The target is SycN, a type III secretion chaperone from Pseudomonas.

Target sequence: MRWVDEALVQFCQSQGVSVSAPVADLIQLEFQAWTLHLERHARSLTLWVALELPWHMHYQALNRALALTYSRTGPGLPLRCGWVRDNGLLLFITLGERRVTVPVLEEARRTLSRAREAVLAP

Starting nanobody, numbered sequentially along the chain: QVQLQESGGGLVQAGGSLRLSCKASGITLSDYMTTWYRQAPGKERELVALILDDGTTSTVDSVKGRFTISRDNVQNTVYLEMNNLKPEDTAVYYCNANVFPPPLDYWGQGTQVTVSS

Folding the sequences together gives this model.
């Protein structure tokens, strides 16, 4: 969708990353301690972050992740737990294409950043 | 074509038991994280329990000790065993299968559970 591309370009630019059109189906934004994935599939945009730890080593992290996805914190963005094939848990927010705007993308990024920190806290 | 079909819902008295089934076709559930959600009238859908591809399970605190999730890989079916049911467990129960990459996210149509007092 053309206007989704425009929102993604603007959002990435606000994060200091230039992305040329046509925008790829997967964008990875590197932050100091984590990578934000923005991935288009099936007419939706999914923002996601892998928790980057062996799941069975941190049982407490699983319980924290579940509590966050059960929580209704945030401005109505649906935070969920997902699974990376052969690799472990992730946190994600899926947006229908009509909801993809720069303000919503920024709120999703902040939500994922806060949730990741909460799950991984000592 | 991927399909998740829930079954096993119904009307039960408080203190009773039900077992829900989520049978999949078009995917192999042991490659997915399978999750039971529920949605009561006028409320948002909420996570109840999950089972990972390696068989690790987790449940939310409100149903811990009462609900058990399991998987039968031969039947390609995930179950939710619900014991000591309470009226607040009344909801439509949905099965979800999820795995990345790409973001595969499949939902069943739901099965009604009604717990009378």
């Amino acid at each position: 969708m053309r206007w989704v591309d425009e929102a993604l370009v603007q959002f990435c630019q606000s994060q200091g990353v230039s992305v040329s059109a046509p925008v790829a189906d997967l964008i990875q934004l590197e932050f100091q301690a984590w990578t934000l994935h923005l991935e288009r599939h099936a007419r939706s945009l999914t923002l996601w972050v892998a928790l980057e730890l062996p799941w069975h080593m941190h049982y407490q992290a699983l319980n924290r992740a579940l509590a966050l996805t059960y929580s209704r914190t945030g401005p109505g963005l649906p935070l969920r737990c997902g699974w990376v094939r052969d690799n472990g848990l992730l946190l994600f927010i899926t947006l229908g294409e009509r909801r993809v705007t720069v303000p919503v993308l920024e709120e999703a990024r902040r939500t994922l950043s806060r949730a990741r920190e909460a799950v991984l806290a000592p | 074509q991927v399909q998740l079909q829930e079954s096993g819902g119904g009307l039960v008295q408080a203190g009773g038991s039900l077992r829900l089934s989520c049978k999949a076709s078009g995917i192999t559930l042991s490659d997915y994280m399978t999750t039971w959600y529920r949605q009561a009238p006028g409320k948002e859908r909420e996570l109840v329990a999950l089972i990972l591809d390696d068989g690790t399970t987790s449940t939310v605190d409100s149903v811990k000790g009462r609900f058990t999730i399991s998987r039968d890989n031969v039947q390609n079916t995930v179950y939710l065993e619900m014991n000591n049911l309470k009226p607040e467990d009344t909801a439509v129960y949905y099965c979800n299968a999820n795995v990345f990459p790409p973001p595969l996210d499949y939902w069943g149509q739901g099965t009604q559970v009604t717990v009378s007092s």

All structures and binding effects described here were computed rather than measured.

## Step 1: Phe100His and Pro103Tyr

The modeled complex suggested that these CDR3 replacements greatly loosened binding relative to the starting design, which remained the reference. Phe100 had rested against the target's strand residues Thr46, Trp48, Leu90 and Phe92, forming backbone hydrogen bonds with Trp83 and Arg85. Histidine lost those bonds, Thr46 and Phe92, while Tyr103 traded the target's His41 and Thr46 for Trp48 and Leu90. A polar ring may suit this largely hydrophobic patch poorly, though either replacement could have been responsible.

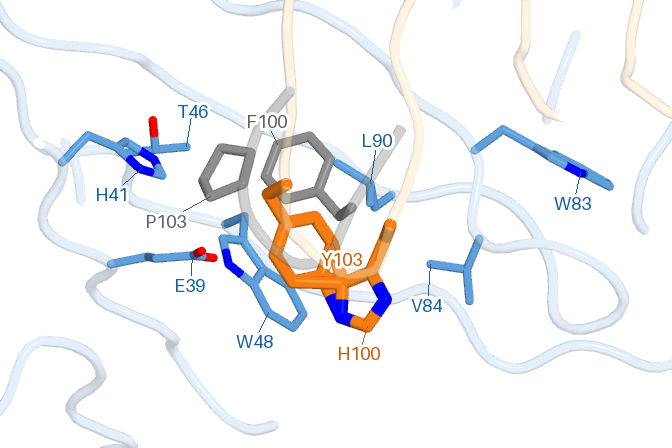
Phe100His and Pro103Tyr near target Thr46, Trp48 and Leu90, with old side chains gray, new ones orange and target residues blue. These views use one predicted model apiece and draw its polar contacts as dashes; some don't hold up in repeat predictions, and the text doesn't count them.

## Step 2: Leu50Met and Leu52Arg

This CDR2 variant was predicted to lose much of its affinity. Position 50 switched from the target's helical Leu66 to Leu62, and Arg52 kept the contact with target Trp83 while adding Trp55. The binder's Asn96 also lost its hydrogen bond to target Arg80. Placing a charge among nonpolar side chains may have been costly.

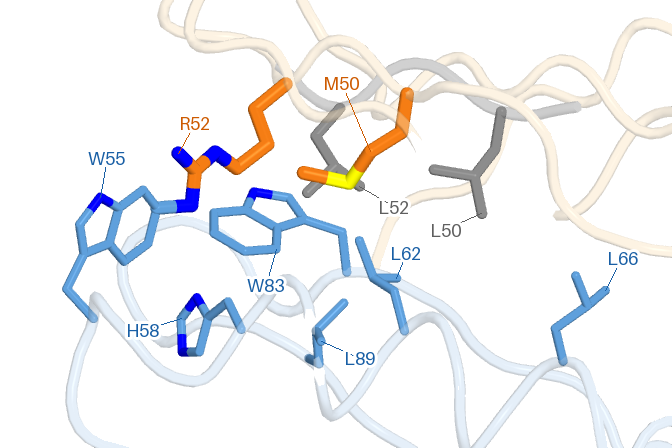
Leu50Met and Leu52Arg near target Trp55, Leu62, Leu66 and Trp83.

## Step 3: Asn98Val and Pro102Gln

Predicted affinity went down with this CDR3 pair. Asn98 had hydrogen-bonded to the backbone of target Trp83; valine could not, though it kept Phe92 and reached Gly82. Gln102 added a hydrogen bond to target His41, which the proline had only touched. The pose shifted, perhaps partly because the loop lost a stiffening proline.

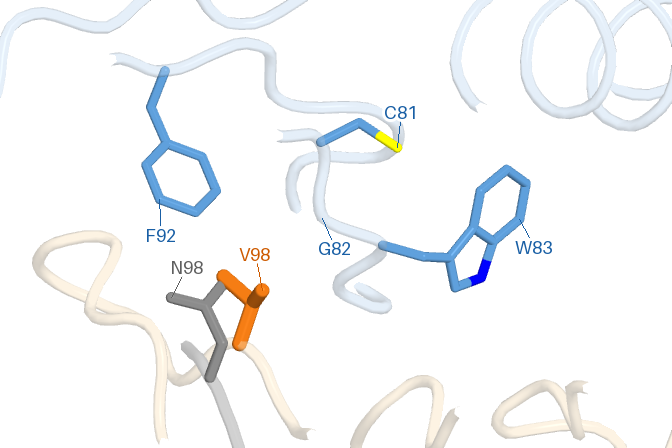
Asn98Val beside target Gly82, Trp83 and Phe92.

## Step 4: Phe100Leu and Leu104Ile

In the model, this CDR3 variant bound far more weakly than the reference. Leu100 touched only the target's Val84 and Leu90, giving up phenylalanine's broader contacts and backbone hydrogen bonds as the pose moved. Ile104 sat closer to target His41 than leucine had. Together with step 1, this hinted that position 100 needs a large hydrophobic ring, although neither step changed it alone.

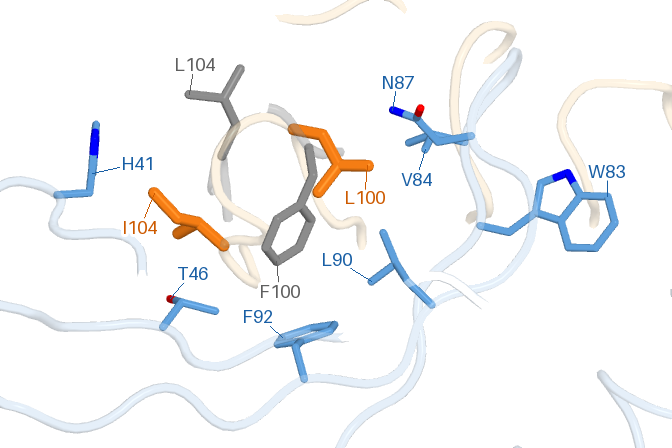
Phe100Leu and Leu104Ile among target His41, Val84, Leu90 and Phe92.

## Step 5: Leu52Tyr and Asn96Glu

The prediction pointed to much looser binding for these replacements in CDR2 and CDR3. Leu52 had leaned on target Trp83, and Asn96 had hydrogen-bonded to target Arg80. Glutamate might seem a natural partner for that arginine, but the variant could not be placed reliably, leaving no new contacts to explain the result.

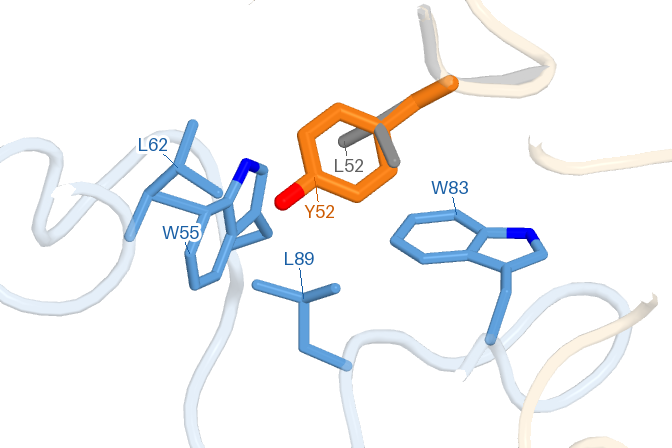
Leu52Tyr near target Trp55, Leu62 and Trp83, with the variant laid onto the earlier design's pose.

## Step 6: Thr57Val and Pro102Ile

This variant was expected to lose considerable affinity. In CDR2, position 57 only grazed target Tyr59 before and after. In CDR3, Ile102 gave up the proline's contact with target His41 and scarcely reached Phe92. The pose shifted, costing the binder's Met33 its contacts with target Gly82 and Trp83. As in step 3, the proline may have been holding the loop in shape.

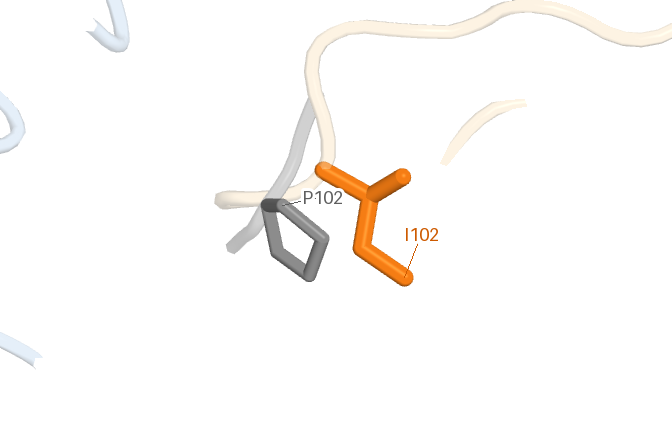
Pro102Ile, with the old binder laid onto the new pose and no target residue close enough to draw.

## Step 7: Leu50Lys

Computed affinity fell sharply with this single replacement. Where leucine had touched target Leu66, lysine also reached Leu62 and hydrogen-bonded to Asn63, and the pose shifted. The extra contacts evidently did not compensate, possibly because a charged group is costly to bury beside the helix's leucines.

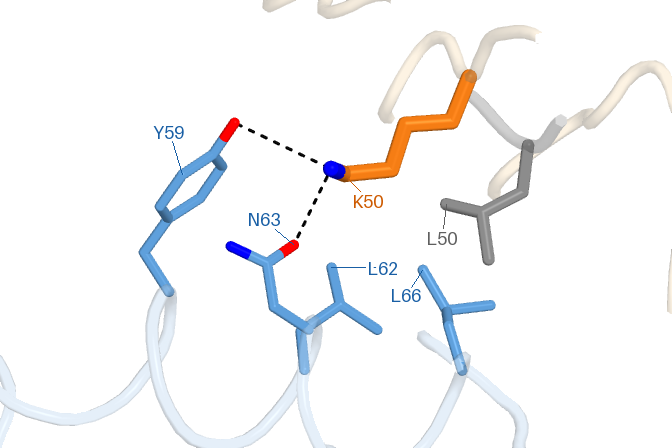
Leu50Lys against target Leu62, Asn63 and Leu66.

## Step 8: Leu50Ile and Leu104Val

These conservative replacements gave a variant predicted to bind far more weakly. Ile50 touched both target Leu62 and Leu66, while the shorter Val104 lost leucine's faint contacts with target His41 and Arg85. Such modest changes did not explain so large a drop.

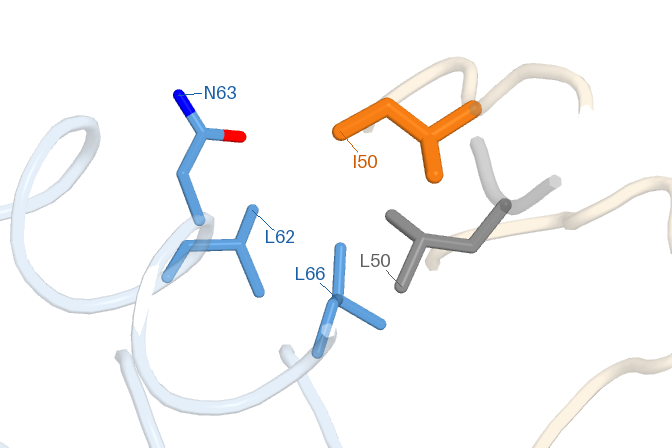
Leu50Ile against target Leu62, Asn63 and Leu66.

## Step 9: Asp105Glu

The modeled complex indicated that this CDR3 replacement loosened binding. Glutamate preserved the salt bridge to target Arg80, but the binder's Asn96 lost its hydrogen bond to the same arginine. One extra methylene may have disturbed the geometry around Arg80, even with the charge unchanged.

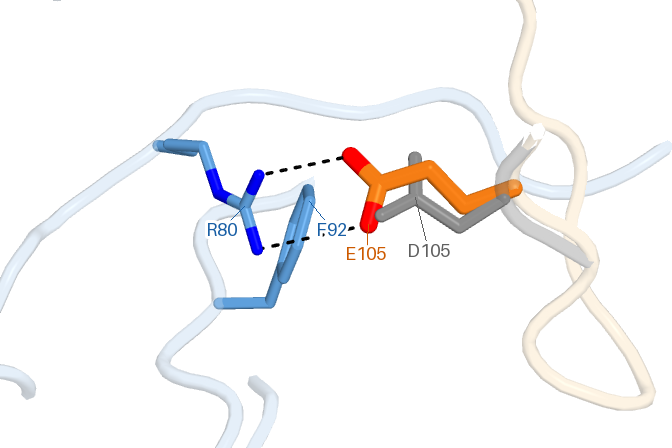
Asp105Glu beside target Arg80 and Phe92.

## Step 10: Asn98Leu

This variant was predicted to gain affinity, and it became the reference. Leucine gave up asparagine's hydrogen bond to the target backbone but nestled against Gly82, Trp83, Val84 and Phe92. The pose shifted, giving the binder's Asp31 a salt bridge to target Arg85 and bringing its framework Leu47 against target Tyr70.

Covering this nonpolar surface was apparently worth more than the hydrogen bond. Valine in step 3 had reached less of it, and had come with another replacement.

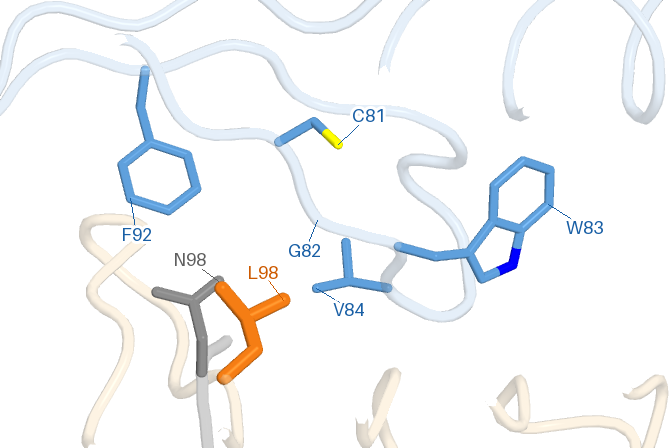
Asn98Leu against target Gly82, Trp83, Val84 and Phe92.

## Step 11: Asp53Ser

Against the new reference, predicted affinity dropped. In the shifted pose, CDR2's Asp53 had formed a salt bridge with Arg85 on a target loop. Serine, shorter and neutral, hardly reached the arginine, so the missing charge pair was the likely cause.

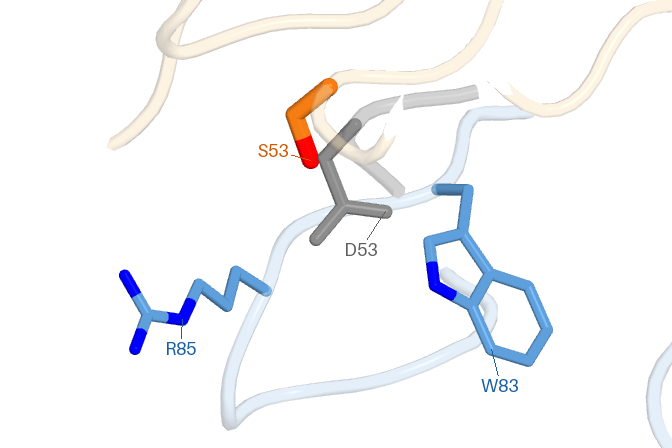
Asp53Ser near target Trp83 and Arg85.

## Step 12: Leu104Ile

Tried alone, this replacement was computed to bind more weakly than the reference. Leu104 had by now settled against the target's His41 and Thr94, and isoleucine kept only His41. Branching closer to the backbone probably made it a poorer fit.

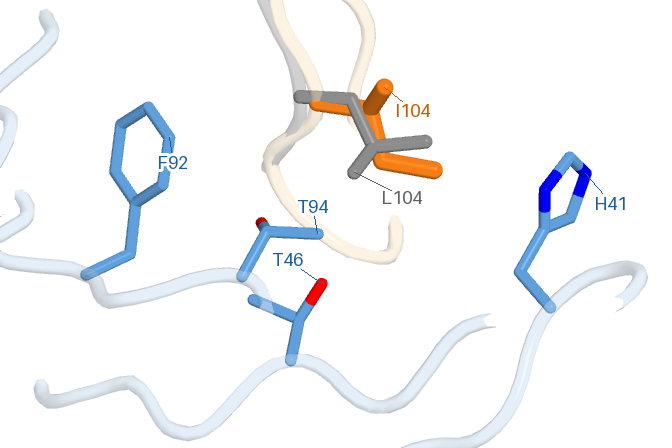
Leu104Ile near target His41, Phe92 and Thr94.

## Step 13: Ser30Gly and Leu50Tyr

The model suggested that this pair tightened binding, and it was carried forward with Leu98 as the reference. Tyr50 extended leucine's contact with target Leu66 to Leu62 and hydrogen-bonded to Asn63, while the binder's Met33 also gained both leucines. In CDR1, Gly30 lost serine's glancing contact with target Arg85, and neighboring Asp31 lost its salt bridge.

Lysine had reached the same helix residues in step 7, on an earlier reference. Tyrosine does so with an uncharged ring, which plausibly suits them better, but its contribution could not be separated from glycine's.

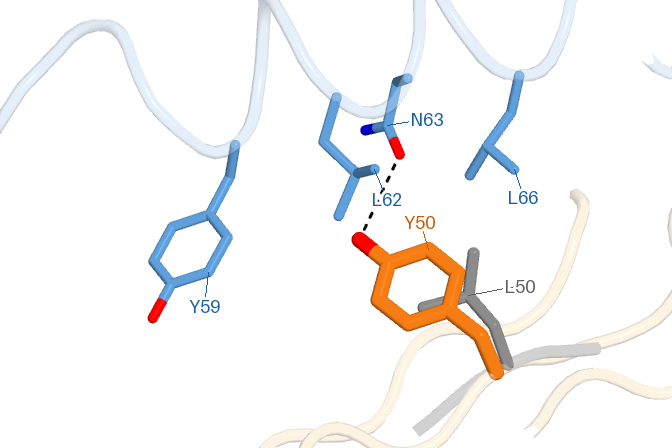
Leu50Tyr against target Tyr59, Leu62, Asn63 and Leu66.

## Step 14: Tyr32Phe

This CDR1 variant was expected to keep about the same affinity, so the reference stayed. Tyr32 had rested against target Val84, which phenylalanine only brushed. Neither the hydroxyl nor the closer contact seemed to matter much.

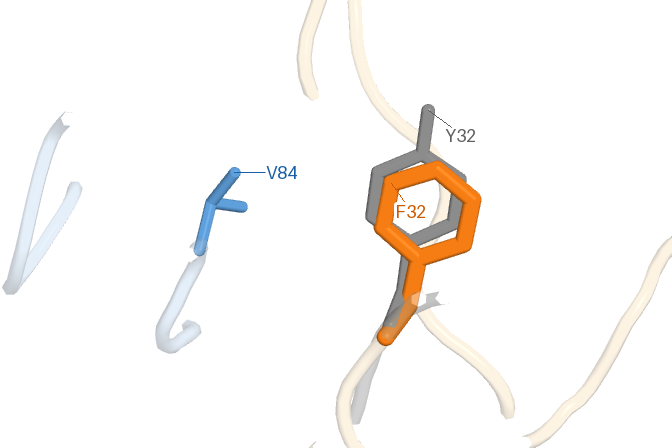
Tyr32Phe beside target Val84.

## Step 15: Asp53Asn and Leu104Met

Computed affinity declined with this pair. Asn53 stayed against target Arg85 but could not form a salt bridge. Met104 exchanged leucine's contacts with target His41 and Thr94 for light touches on His41 and Phe92. Both losses echoed steps 11 and 12, so each may have contributed.

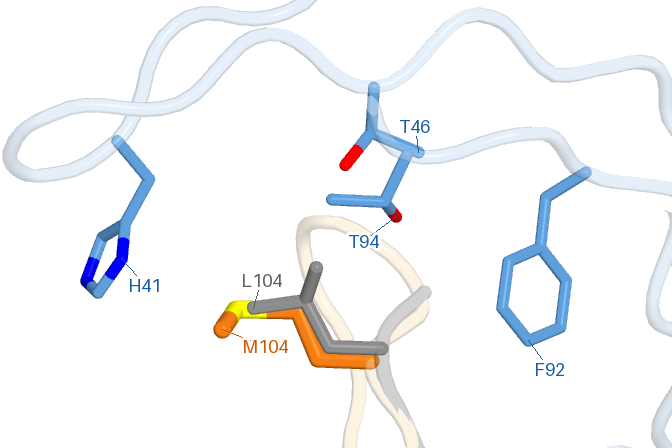
Leu104Met near target His41, Phe92 and Thr94.

## Step 16: Tyr50Ser and Asp53Asn

This CDR2 variant was predicted to bind much more weakly than the reference. Serine barely reached target Leu66 and lost tyrosine's contacts with Leu62 and Asn63, though the binder's Ser58 picked up a hydrogen bond to the latter. Asn53 again lacked the salt bridge to target Arg85. The drop exceeded that in step 15, which shared Asn53, suggesting that the ring's coverage of the helix mattered.

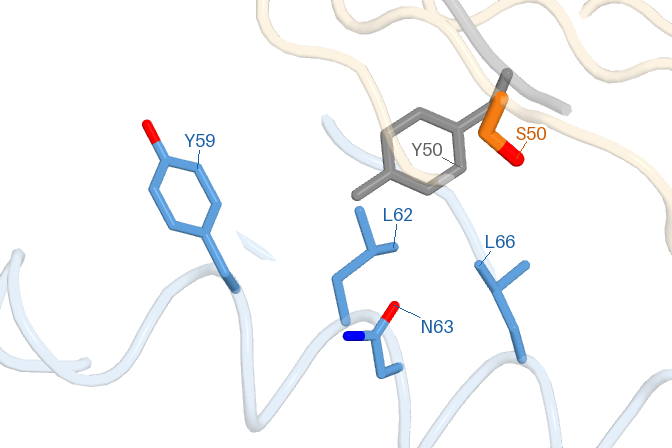
Tyr50Ser facing target Leu62, Asn63 and Leu66.

## Step 17: Pro101Ser and Asp105Glu

The modeled complex suggested that these CDR3 replacements loosened binding substantially. Little changed locally: position 101 still skimmed target Glu39, and Glu105 kept aspartate's contacts with target Arg80 and Phe92, including the salt bridge. However, the binder's Leu98, Phe100 and Pro102 lost target Trp83, Asn87 and Thr46, respectively. A more flexible loop may have compounded the cost of glutamate seen in step 9.

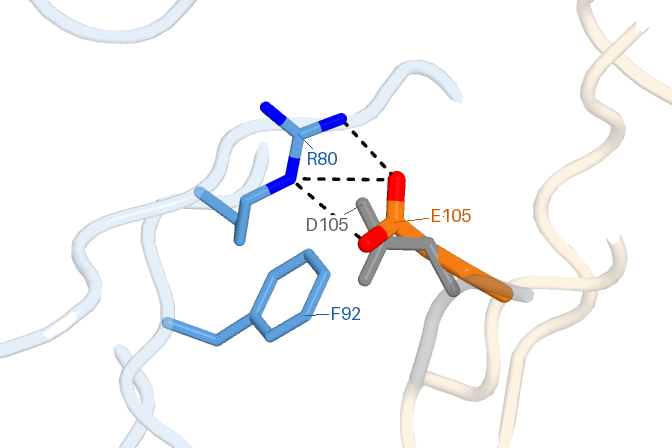
Asp105Glu beside target Arg80 and Phe92.

## What the predictions favor

The best design came from step 13. It carried Ser30Gly, Leu50Tyr and Asn98Leu, and was predicted to bind far more tightly than the starting nanobody, with a confidently modeled interface.

Final sequence: QVQLQESGGGLVQAGGSLRLSCKASGITLGDYMTTWYRQAPGKERELVAYILDDGTTSTVDSVKGRFTISRDNVQNTVYLEMNNLKPEDTAVYYCNALVFPPPLDYWGQGTQVTVSS

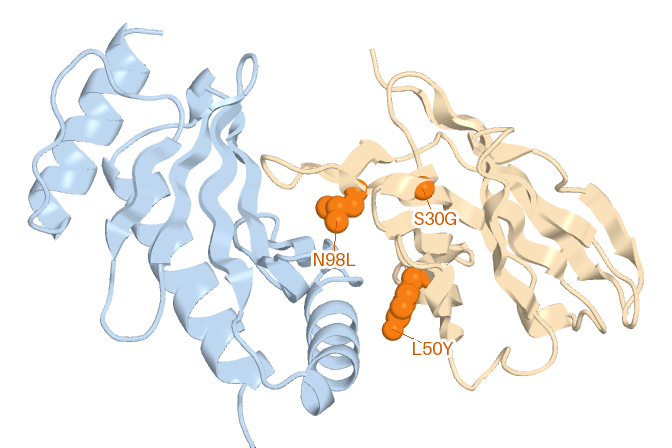
The whole final complex, with the target pale blue, the binder pale orange and side chains that differ from the start as orange spheres.

The predictions favor hydrophobic coverage of the target's strands. The binder's Leu98 covered Gly82, Trp83 and Phe92, its aromatic Phe100 covered Trp48, Val84, Asn87 and Leu90, and its Leu104 fitted against His41 and Thr94. Prolines at 101 to 103 appear worth keeping, although each was only replaced alongside another residue.

On the target's helix, the models favor a large, uncharged side chain at binder position 50, with tyrosine spanning Leu62 and Leu66 and bonding to Asn63, flanked by nonpolar Met33 and Leu52. They also favor acids opposite the target's arginines: Asp53 for Arg85 and Asp105 for Arg80. The framework's Glu44 paired with target Arg72, though it was never varied.

The predictions argue against a positive charge at binder position 50, a smaller or more polar residue at 100, a neutral residue at 53, a longer acid at 105, and even close relatives of leucine at 104.